The target is anti-sigma F factor antagonist.

Target sequence: MVNYSLEHKNLYIEFMCSELDHHVANEIREEIDNLLSVNQVKNVVFNFENINFMDSSGIGVIIGRYKKISNEGGRVSVINISSRVKKIFDLSGLNKIIGIYDTYEEALSSL

Starting minibinder sequence: MTPEELRDVEEQGEVFREIWKDDPEGLKELIEMYERLLRNPSYNDPKARRAAQILLEALRKANQ

Backbone model:
Amino acid sequence: MVNYSLEHKNLYIEFMCSELDHHVANEIREEIDNLLSVNQVKNVVFNFENINFMDSSGIGVIIGRYKKISNEGGRVSVINISSRVKKIFDLSGLNKIIGIYDTYEEALSSL
Amino acid sequence: MTPEELRDVEEQGEVFREIWKDDPEGLKELIEMYERLLRNPSYNDPKARRAAQILLEALRKANQ
């Protein structure tokens, strides 16, 4: 459900689903948690390019990974978020703790 | 609630407390929004409802 790459403790994750919701949340959570458990990860960048909708399950996936990363002093960022999904993101308050950028390079520069 | 769900509530509650620490009225409005969502009979998928219930409980803990 995700494509990923890891460089210099920065984990890039691209969601391959169109909706980050209760249909996929458990599988995605497990995939990301496995990547975090077997690698040295400081920062995470989520690519929302394919995401057209997000529900409470999706918010939970993001919050849980934010908590894991922030507990170790790392940062979480999002790129390529649509205006619709950004409204959901902002309503939940995630924009107050997670930076939103246009490109991976900009997200990395903010680290 | 299962032990896993209780851990999710605690984890998310800590994050929401961080997010909303300087805006308690905004947090209360968000709580009310999820309460309205869960009262809507058209919002009926059991997994979707359960995730919203967990998130609502986390928001309530953040408001304590």

All structures and binding outcomes here are computed, and none has been measured.

## Mutant 1

Problem: Does the binder with p.Glu10Lys/p.Asp45His hold on to the target more tightly?

Solution: Seemingly yes; its predicted grip tightens. The binder's loop residue 45 lies against target His22 before and after, and position 10 makes no lasting contact. Binder Ile19 newly reaches target Leu94, but neither mutation can be credited alone. This becomes the parent sequence, on which mutants are built until one improves on it.

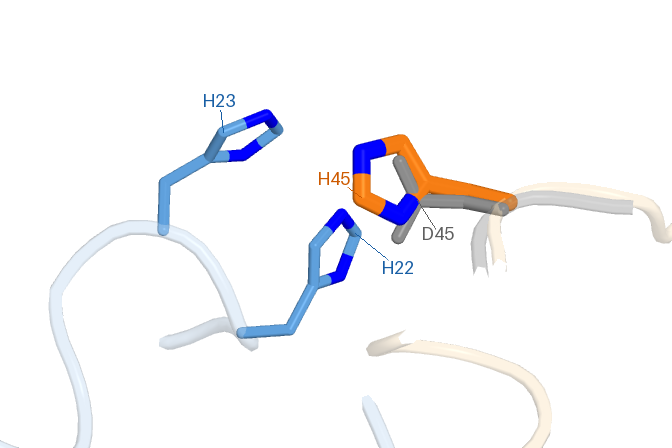
Binder p.Asp45His is shown with target His22 and His23, the old side chain gray, the new one orange and target residues blue. Throughout, dashed lines are the polar contacts of just the one model drawn; the text follows the consensus of the predictions, so the two can differ.

## Mutant 2

Problem: Does p.Asp8Tyr/p.Glu14Trp/p.Phe16Val enhance affinity over the parent sequence?

Solution: No, predicted affinity is greatly diminished, and no reliable pose emerges. In the parent's first helix, Asp8 and Glu14 form salt bridges with target Arg29 and Lys67, while Phe16 meets target Ile63. Removing both charges and shrinking a hydrophobic side chain plausibly undermines this face.

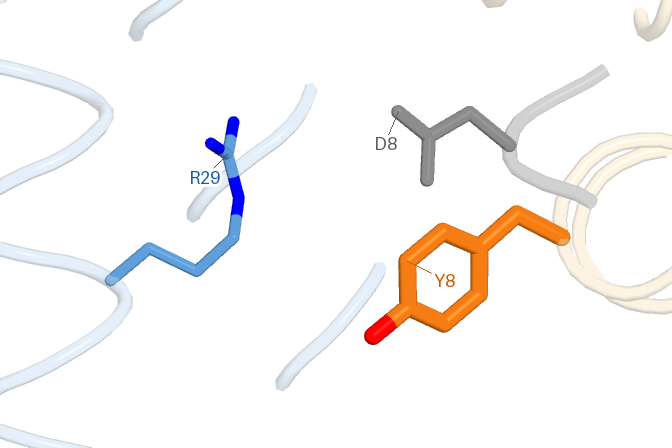
Binder p.Asp8Tyr is shown with target Arg29.

## Mutant 3

Problem: Does p.Trp20His/p.Ala48Gly favour binding or disfavour it?

Solution: It strongly disfavours predicted binding. Binder Trp20 rests on target Gly93, whereas histidine only grazes target Ser92. Binder Ala48 loses its methyl group and most of its contact with target His22. Both smaller residues may leave gaps.

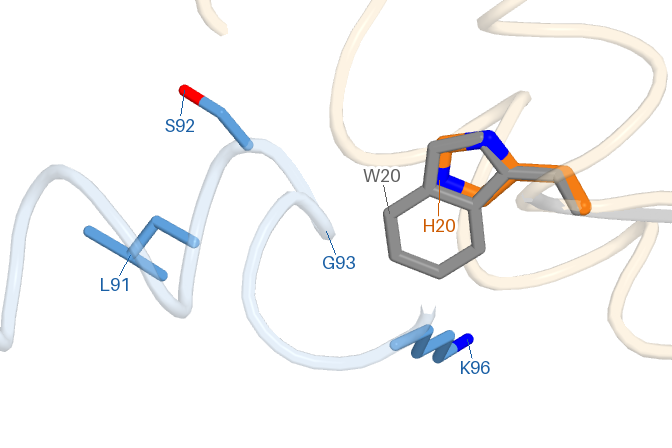
Binder p.Trp20His is shown with target Leu91, Ser92, Gly93 and Lys96.

## Mutant 4

Problem: Does the p.Glu14Asp mutant hold the target more tightly?

Solution: Seemingly not; its predicted grip stays similar. The shorter acid keeps the salt bridge to target Lys67 but no longer lies against it, suggesting that charge matters more than length here. The parent sequence keeps Glu14.

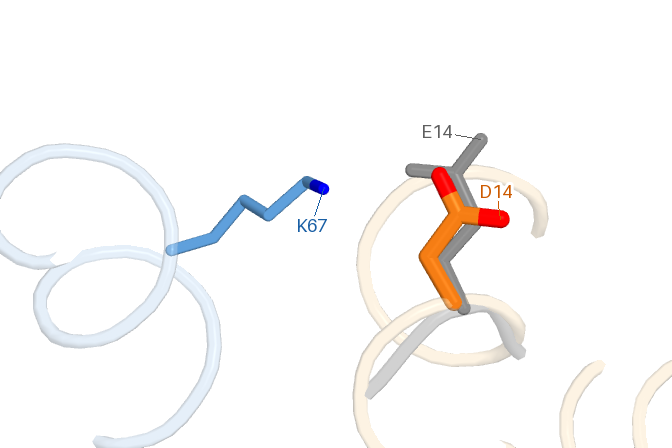
Binder p.Glu14Asp is shown with target Lys67.

## Mutant 5

Problem: Does the p.Lys47Arg mutant show enhanced affinity?

Solution: No, computed affinity falls sharply. Lys47, in the binder's third helix, leans on target His22, and the mutant cannot be placed confidently. Positive charge alone seems insufficient; arginine's broader tip may fit poorly.

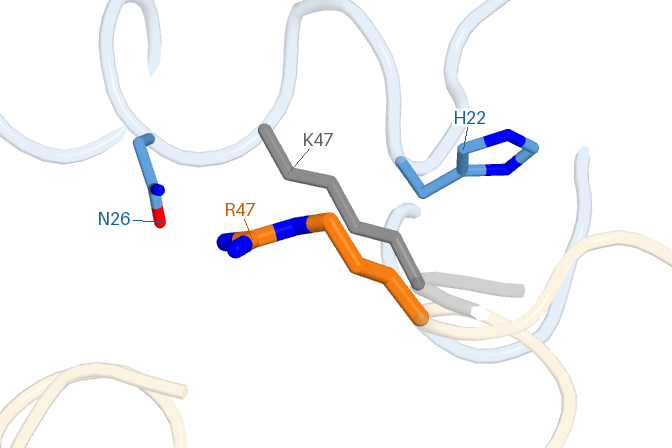
Binder p.Lys47Arg is shown with target His22 and Asn26.

## Mutant 6

Problem: Does p.Ile19Met/p.Ala48Leu help binding or hinder it?

Solution: It greatly hinders modelled binding, leaving the pose uncertain. Binder Ile19 nestles among target Gly93, Leu94, Lys96 and Ile97. Flexible methionine may fill that site less well, or leucine at binder position 48 may crowd target His22.

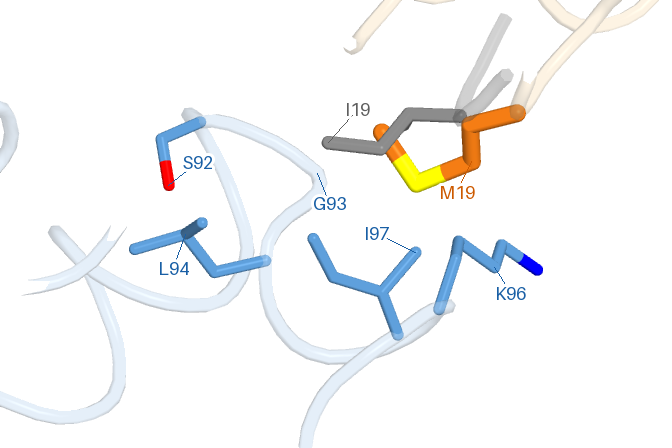
Binder p.Ile19Met is shown with target Ser92, Gly93, Leu94, Lys96 and Ile97.

## Mutant 7

Problem: Does p.Ile19Leu/p.Ala48Thr tighten the binder's hold?

Solution: Seemingly not; the predicted hold is far looser, with no dependable pose. Leucine keeps binder position 19 hydrophobic but moves its branch point, while threonine adds bulk where alanine meets target His22. Either change of shape could be responsible.

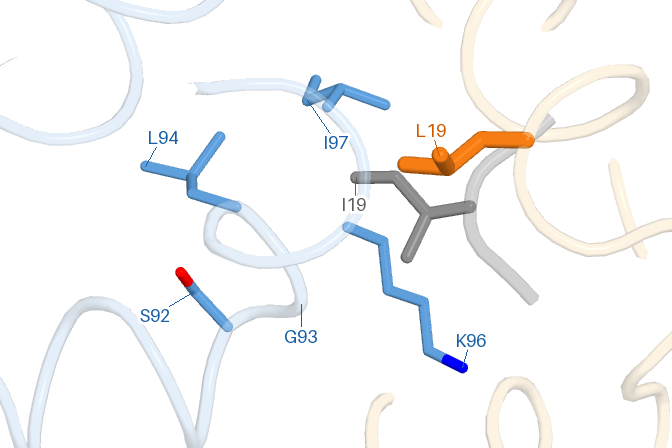
Binder p.Ile19Leu is shown with target Ser92, Gly93, Leu94, Lys96 and Ile97.

## Mutant 8

Problem: Does p.Glu4Arg/p.Glu11Gln/p.Glu18Gly raise affinity above that of the parent sequence?

Solution: No, expected affinity is much lower, and the placement is unresolved. In the parent, Glu4 has no stable partner, Glu11 touches target Lys67, and Glu18 hydrogen-bonds to target Tyr66 and contacts target Ile97. Glycine removes that last side chain and may weaken the helix, while reduced negative charge may suit this basic surface poorly.

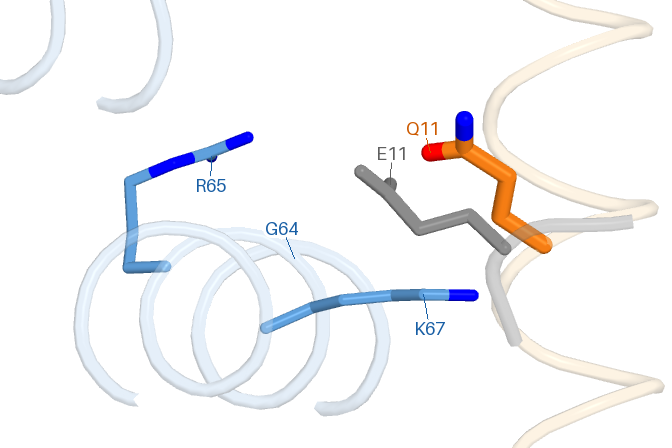
Binder p.Glu11Gln is shown with target Gly64, Arg65 and Lys67.

## Mutant 9

Problem: Does p.Trp20Gly/p.Ala48Ile/p.Ala51Arg favour binding or disfavour it?

Solution: It heavily disfavours computed binding, yielding no convincing pose. Binder Ala48 sits against target His22, and binder Ala51 against target Ser56 and Ser57, so larger residues probably lack room. Glycine also removes the ring that covers target Gly93.

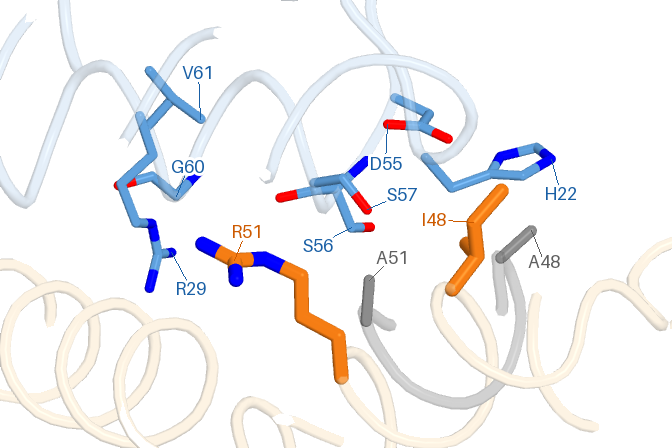
Binder p.Ala48Ile/p.Ala51Arg is laid onto the parent's pose beside target His22, Asp55, Ser56 and Ser57.

## Mutant 10

Problem: Does the p.Glu14Lys/p.Glu18Arg/p.Ile19Thr mutant grip more firmly?

Solution: Seemingly not; its modelled grip is far weaker and its position uncertain. The acids that engage target Lys67 and Tyr66 become bases, which that lysine may repel. Threonine also brings a hydroxyl to the hydrophobic contact with target Ile97.

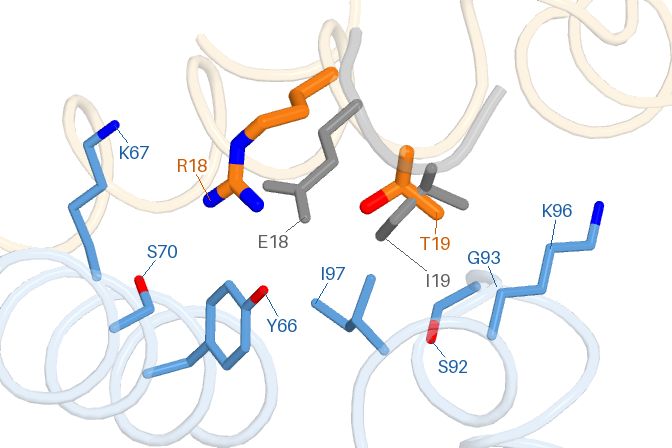
Binder p.Glu18Arg/p.Ile19Thr is laid onto the parent's pose beside target Tyr66, Lys67, Gly93, Lys96 and Ile97.

## Mutant 11

Problem: Does p.Glu14Asn/p.Tyr34Phe/p.Lys47Thr enhance affinity?

Solution: No, predicted affinity drops steeply, without a trustworthy pose. The binder gives up the charge paired with target Lys67, the hydroxyl of a tyrosine near target Ser56, and the long side chain against target His22. Their separate costs are unknown.

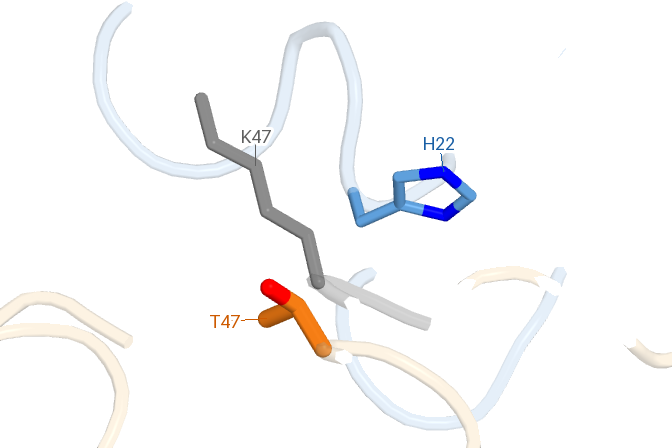
Binder p.Lys47Thr is shown with target His22.

## Mutant 12

Problem: Does p.Ala48His work for binding or against it?

Solution: Strongly against it, the prediction says. Replacing the methyl group beside target His22 with a ring is enough to leave no reliable pose. This single mutation suggests that space at binder position 48 is tight.

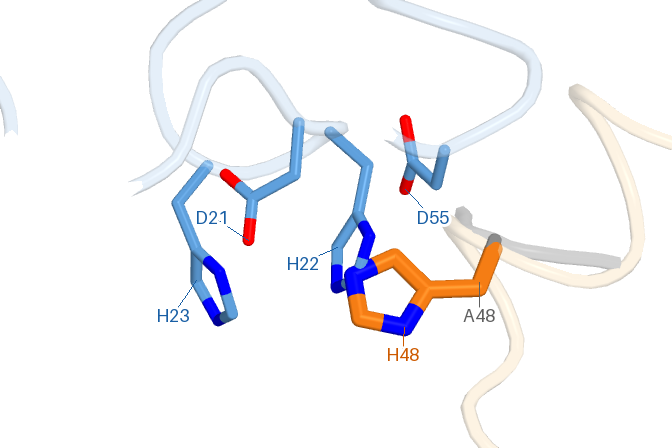
Binder p.Ala48His is laid onto the parent's pose beside target Asp21, His22, His23 and Asp55.

## Mutant 13

Problem: Does the p.Glu11Asp/p.Phe16Tyr/p.Trp20Arg mutant hold on more tightly?

Solution: Seemingly not; its predicted grip loosens greatly. Binder Asp11 and Tyr16 preserve contacts with target Lys67 and Ile63. The tyrosine adds a hydrogen bond to the backbone of target Ser92, and binder Asp23 settles against target Lys96. However, binder Arg20 finds no steady partner, and binder Ile19 leaves target Leu94. These losses may outweigh the gains.

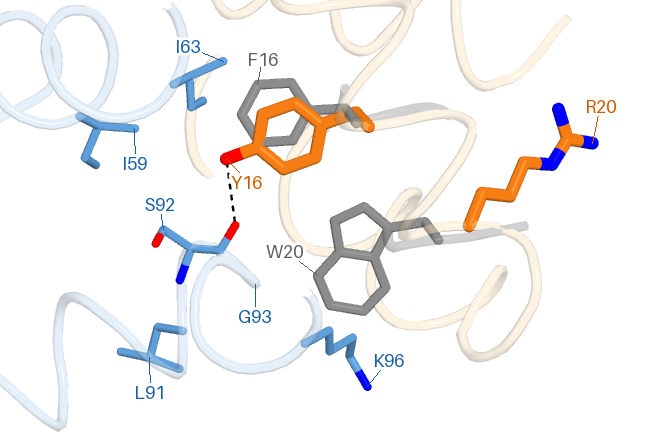
Binder p.Phe16Tyr/p.Trp20Arg is shown with target Ile59, Ile63, Leu91, Ser92, Gly93 and Lys96.

## Mutant 14

Problem: Does p.Glu11Lys/p.Glu18Asp/p.Lys47Asn improve on the parent sequence's affinity?

Solution: No, computed affinity is much diminished, and the pose is unsettled. The new lysine may repel target Lys67, while the shorter aspartate and asparagine may fall short of target Tyr66 and His22, respectively.

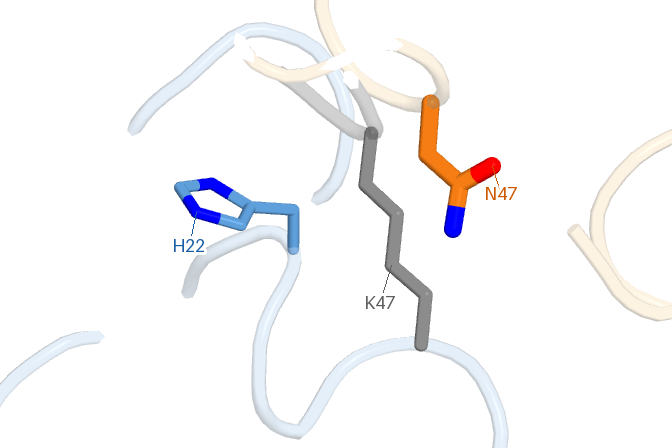
Binder p.Lys47Asn is laid onto the parent's pose beside target His22.

## Mutant 15

Problem: Does p.Tyr34Gln favour binding or disfavour it?

Solution: It favours predicted binding. Tyr34, in the binder's second helix, only brushes target Ser56 and Ile59, whereas glutamine hydrogen-bonds to that serine. A flexible amide probably meets the hydroxyl more easily than a rigid ring can. Gln34 joins the parent sequence.

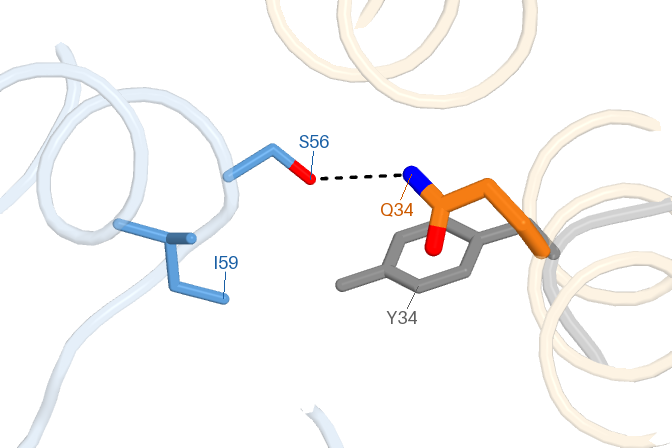
Binder p.Tyr34Gln is shown with target Ser56 and Ile59.

## Mutant 16

Problem: Does p.Lys47Glu give a tighter hold on the target?

Solution: Seemingly not; the modelled hold loosens. Lysine lies against target His22, but glutamate only skims that residue and target Ser57. Shorter reach or reversed charge could explain this; given the arginine result, lysine's particular shape may matter.

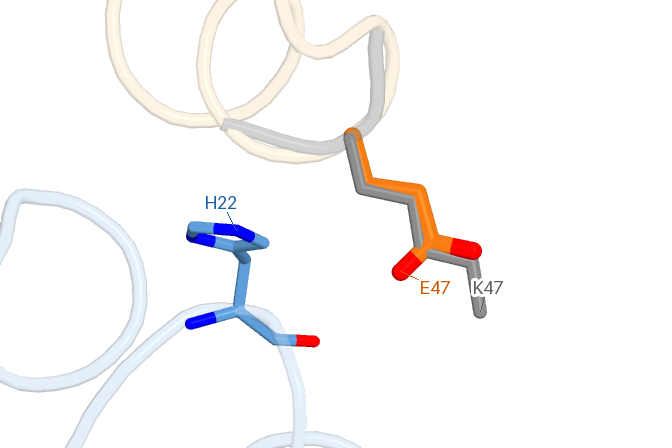
Binder p.Lys47Glu is shown with target His22.

## Mutant 17

Problem: Does the p.Glu18Asp/p.Ile19Glu/p.Gln34Asp mutant show enhanced affinity?

Solution: No, predicted affinity is far lower, and the binder docks differently. Its hydrogen bonds to target Tyr66 and Ser56 disappear. Binder residue 19 trades target Gly93, Lys96 and Ile97 for salt bridges with target Arg29 and Arg65, close to the like charge of target Asp33. The new pairs apparently cannot replace the original fit.

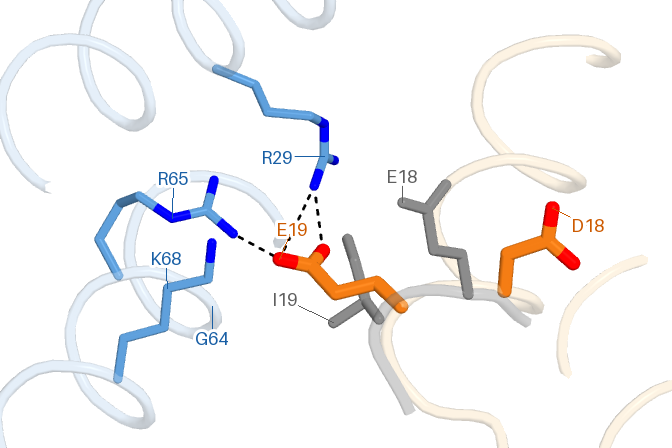
Binder p.Glu18Asp/p.Ile19Glu is shown with target Arg29, Gly64, Arg65 and Lys68, the parent laid onto the new pose.

## Mutant 18

Problem: Does p.Glu11Asp/p.Gln12Tyr/p.Trp20Phe help binding or hinder it?

Solution: It helps modelled binding. Binder Gln12 contacts target Ile63; tyrosine also covers target Gly60 and Gly64 and hydrogen-bonds to the Gly60 backbone. Glycines leave a helix surface open, which plausibly suits a flat ring. Binder Asp11 touches target Lys67, which Glu11 no longer does steadily in this parent, while binder Phe20 makes only glancing contact around target Gly93. Elsewhere, binder Glu4 gains a salt bridge to target Arg29, and binder Glu18 settles against target Tyr66. No mutation can take sole credit, and all three enter the parent sequence.

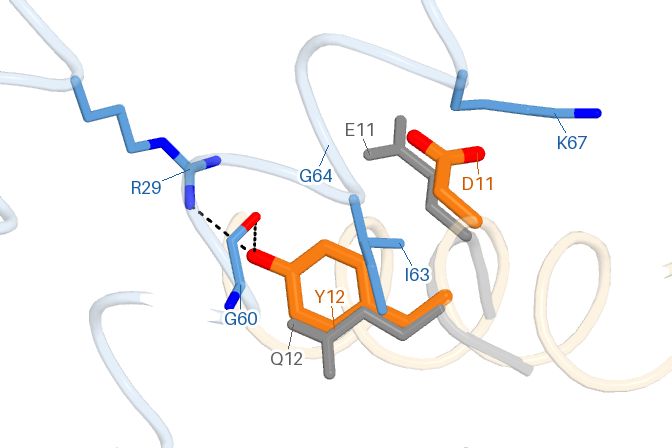
Binder p.Glu11Asp/p.Gln12Tyr is shown with target Arg29, Gly60, Ile63, Gly64 and Lys67.

## Mutant 19

Problem: Does the p.Glu4Tyr mutant hold the target more firmly?

Solution: Seemingly not; its predicted grip weakens. Neutral tyrosine forfeits the salt bridge to target Arg29 and makes no lasting contact in its place, which probably explains the decline.

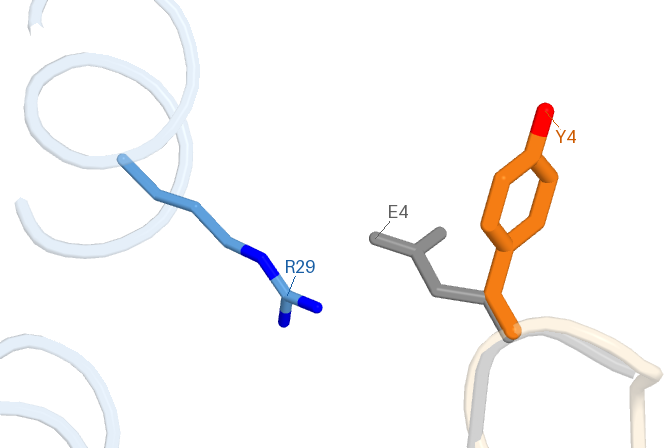
Binder p.Glu4Tyr is shown with target Arg29.

## The best design

Mutant 18 is the best overall. It carries p.Glu10Lys/p.Glu11Asp/p.Gln12Tyr/p.Trp20Phe/p.Tyr34Gln/p.Asp45His and is predicted to bind far better than the start, with a confidently modelled interface.

Final sequence: MTPEELRDVKDYGEVFREIFKDDPEGLKELIEMQERLLRNPSYNHPKARRAAQILLEALRKANQ

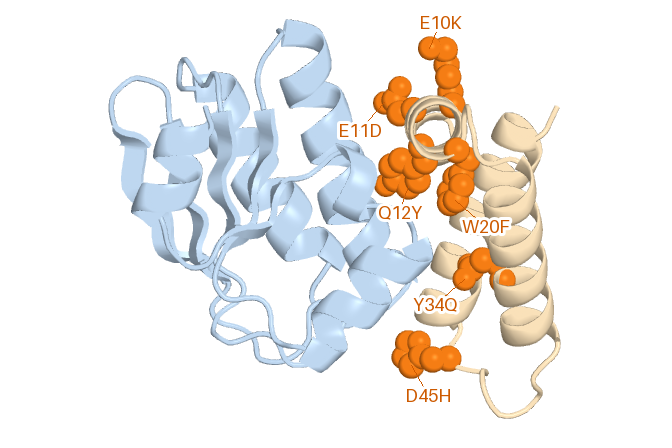
The final complex is shown with the target pale blue, the binder pale orange and side chains that differ from the start as orange spheres.

## What the target wants

The predictions favour a first binder helix with a hydrophobic centre: Tyr12 over target Gly60, Ile63 and Gly64, Val15 and Phe16 against target Ile63, and Ile19 beside target Gly93 and Ile97. Binder acids surround it, with Glu4 and Asp8 at target Arg29, Asp11 and either acid at position 14 by target Lys67, Glu18 at target Tyr66, and loop residue Asp23 at target Lys96. Tryptophan or phenylalanine occupies binder position 20 in every retained design.

In the binder's second helix, Leu30 and Met33 meet target Ser92 and Leu91. Glutamine is favoured over tyrosine at binder position 34, although its hydrogen bond is not among the final design's steady contacts. Binder His45, Lys47 and Ala48 gather around target His22, while binder Ala51 and Leu55 cover target Ser56 and its neighbours.

Single mutations argue against histidine at binder position 48, arginine or glutamate at 47, and tyrosine at 4. Less directly, the combined mutants suggest that the predictions disfavour other replacements of binder Ala48 or Ile19, bulk at position 51, and removing or reversing the negative charges that face the target.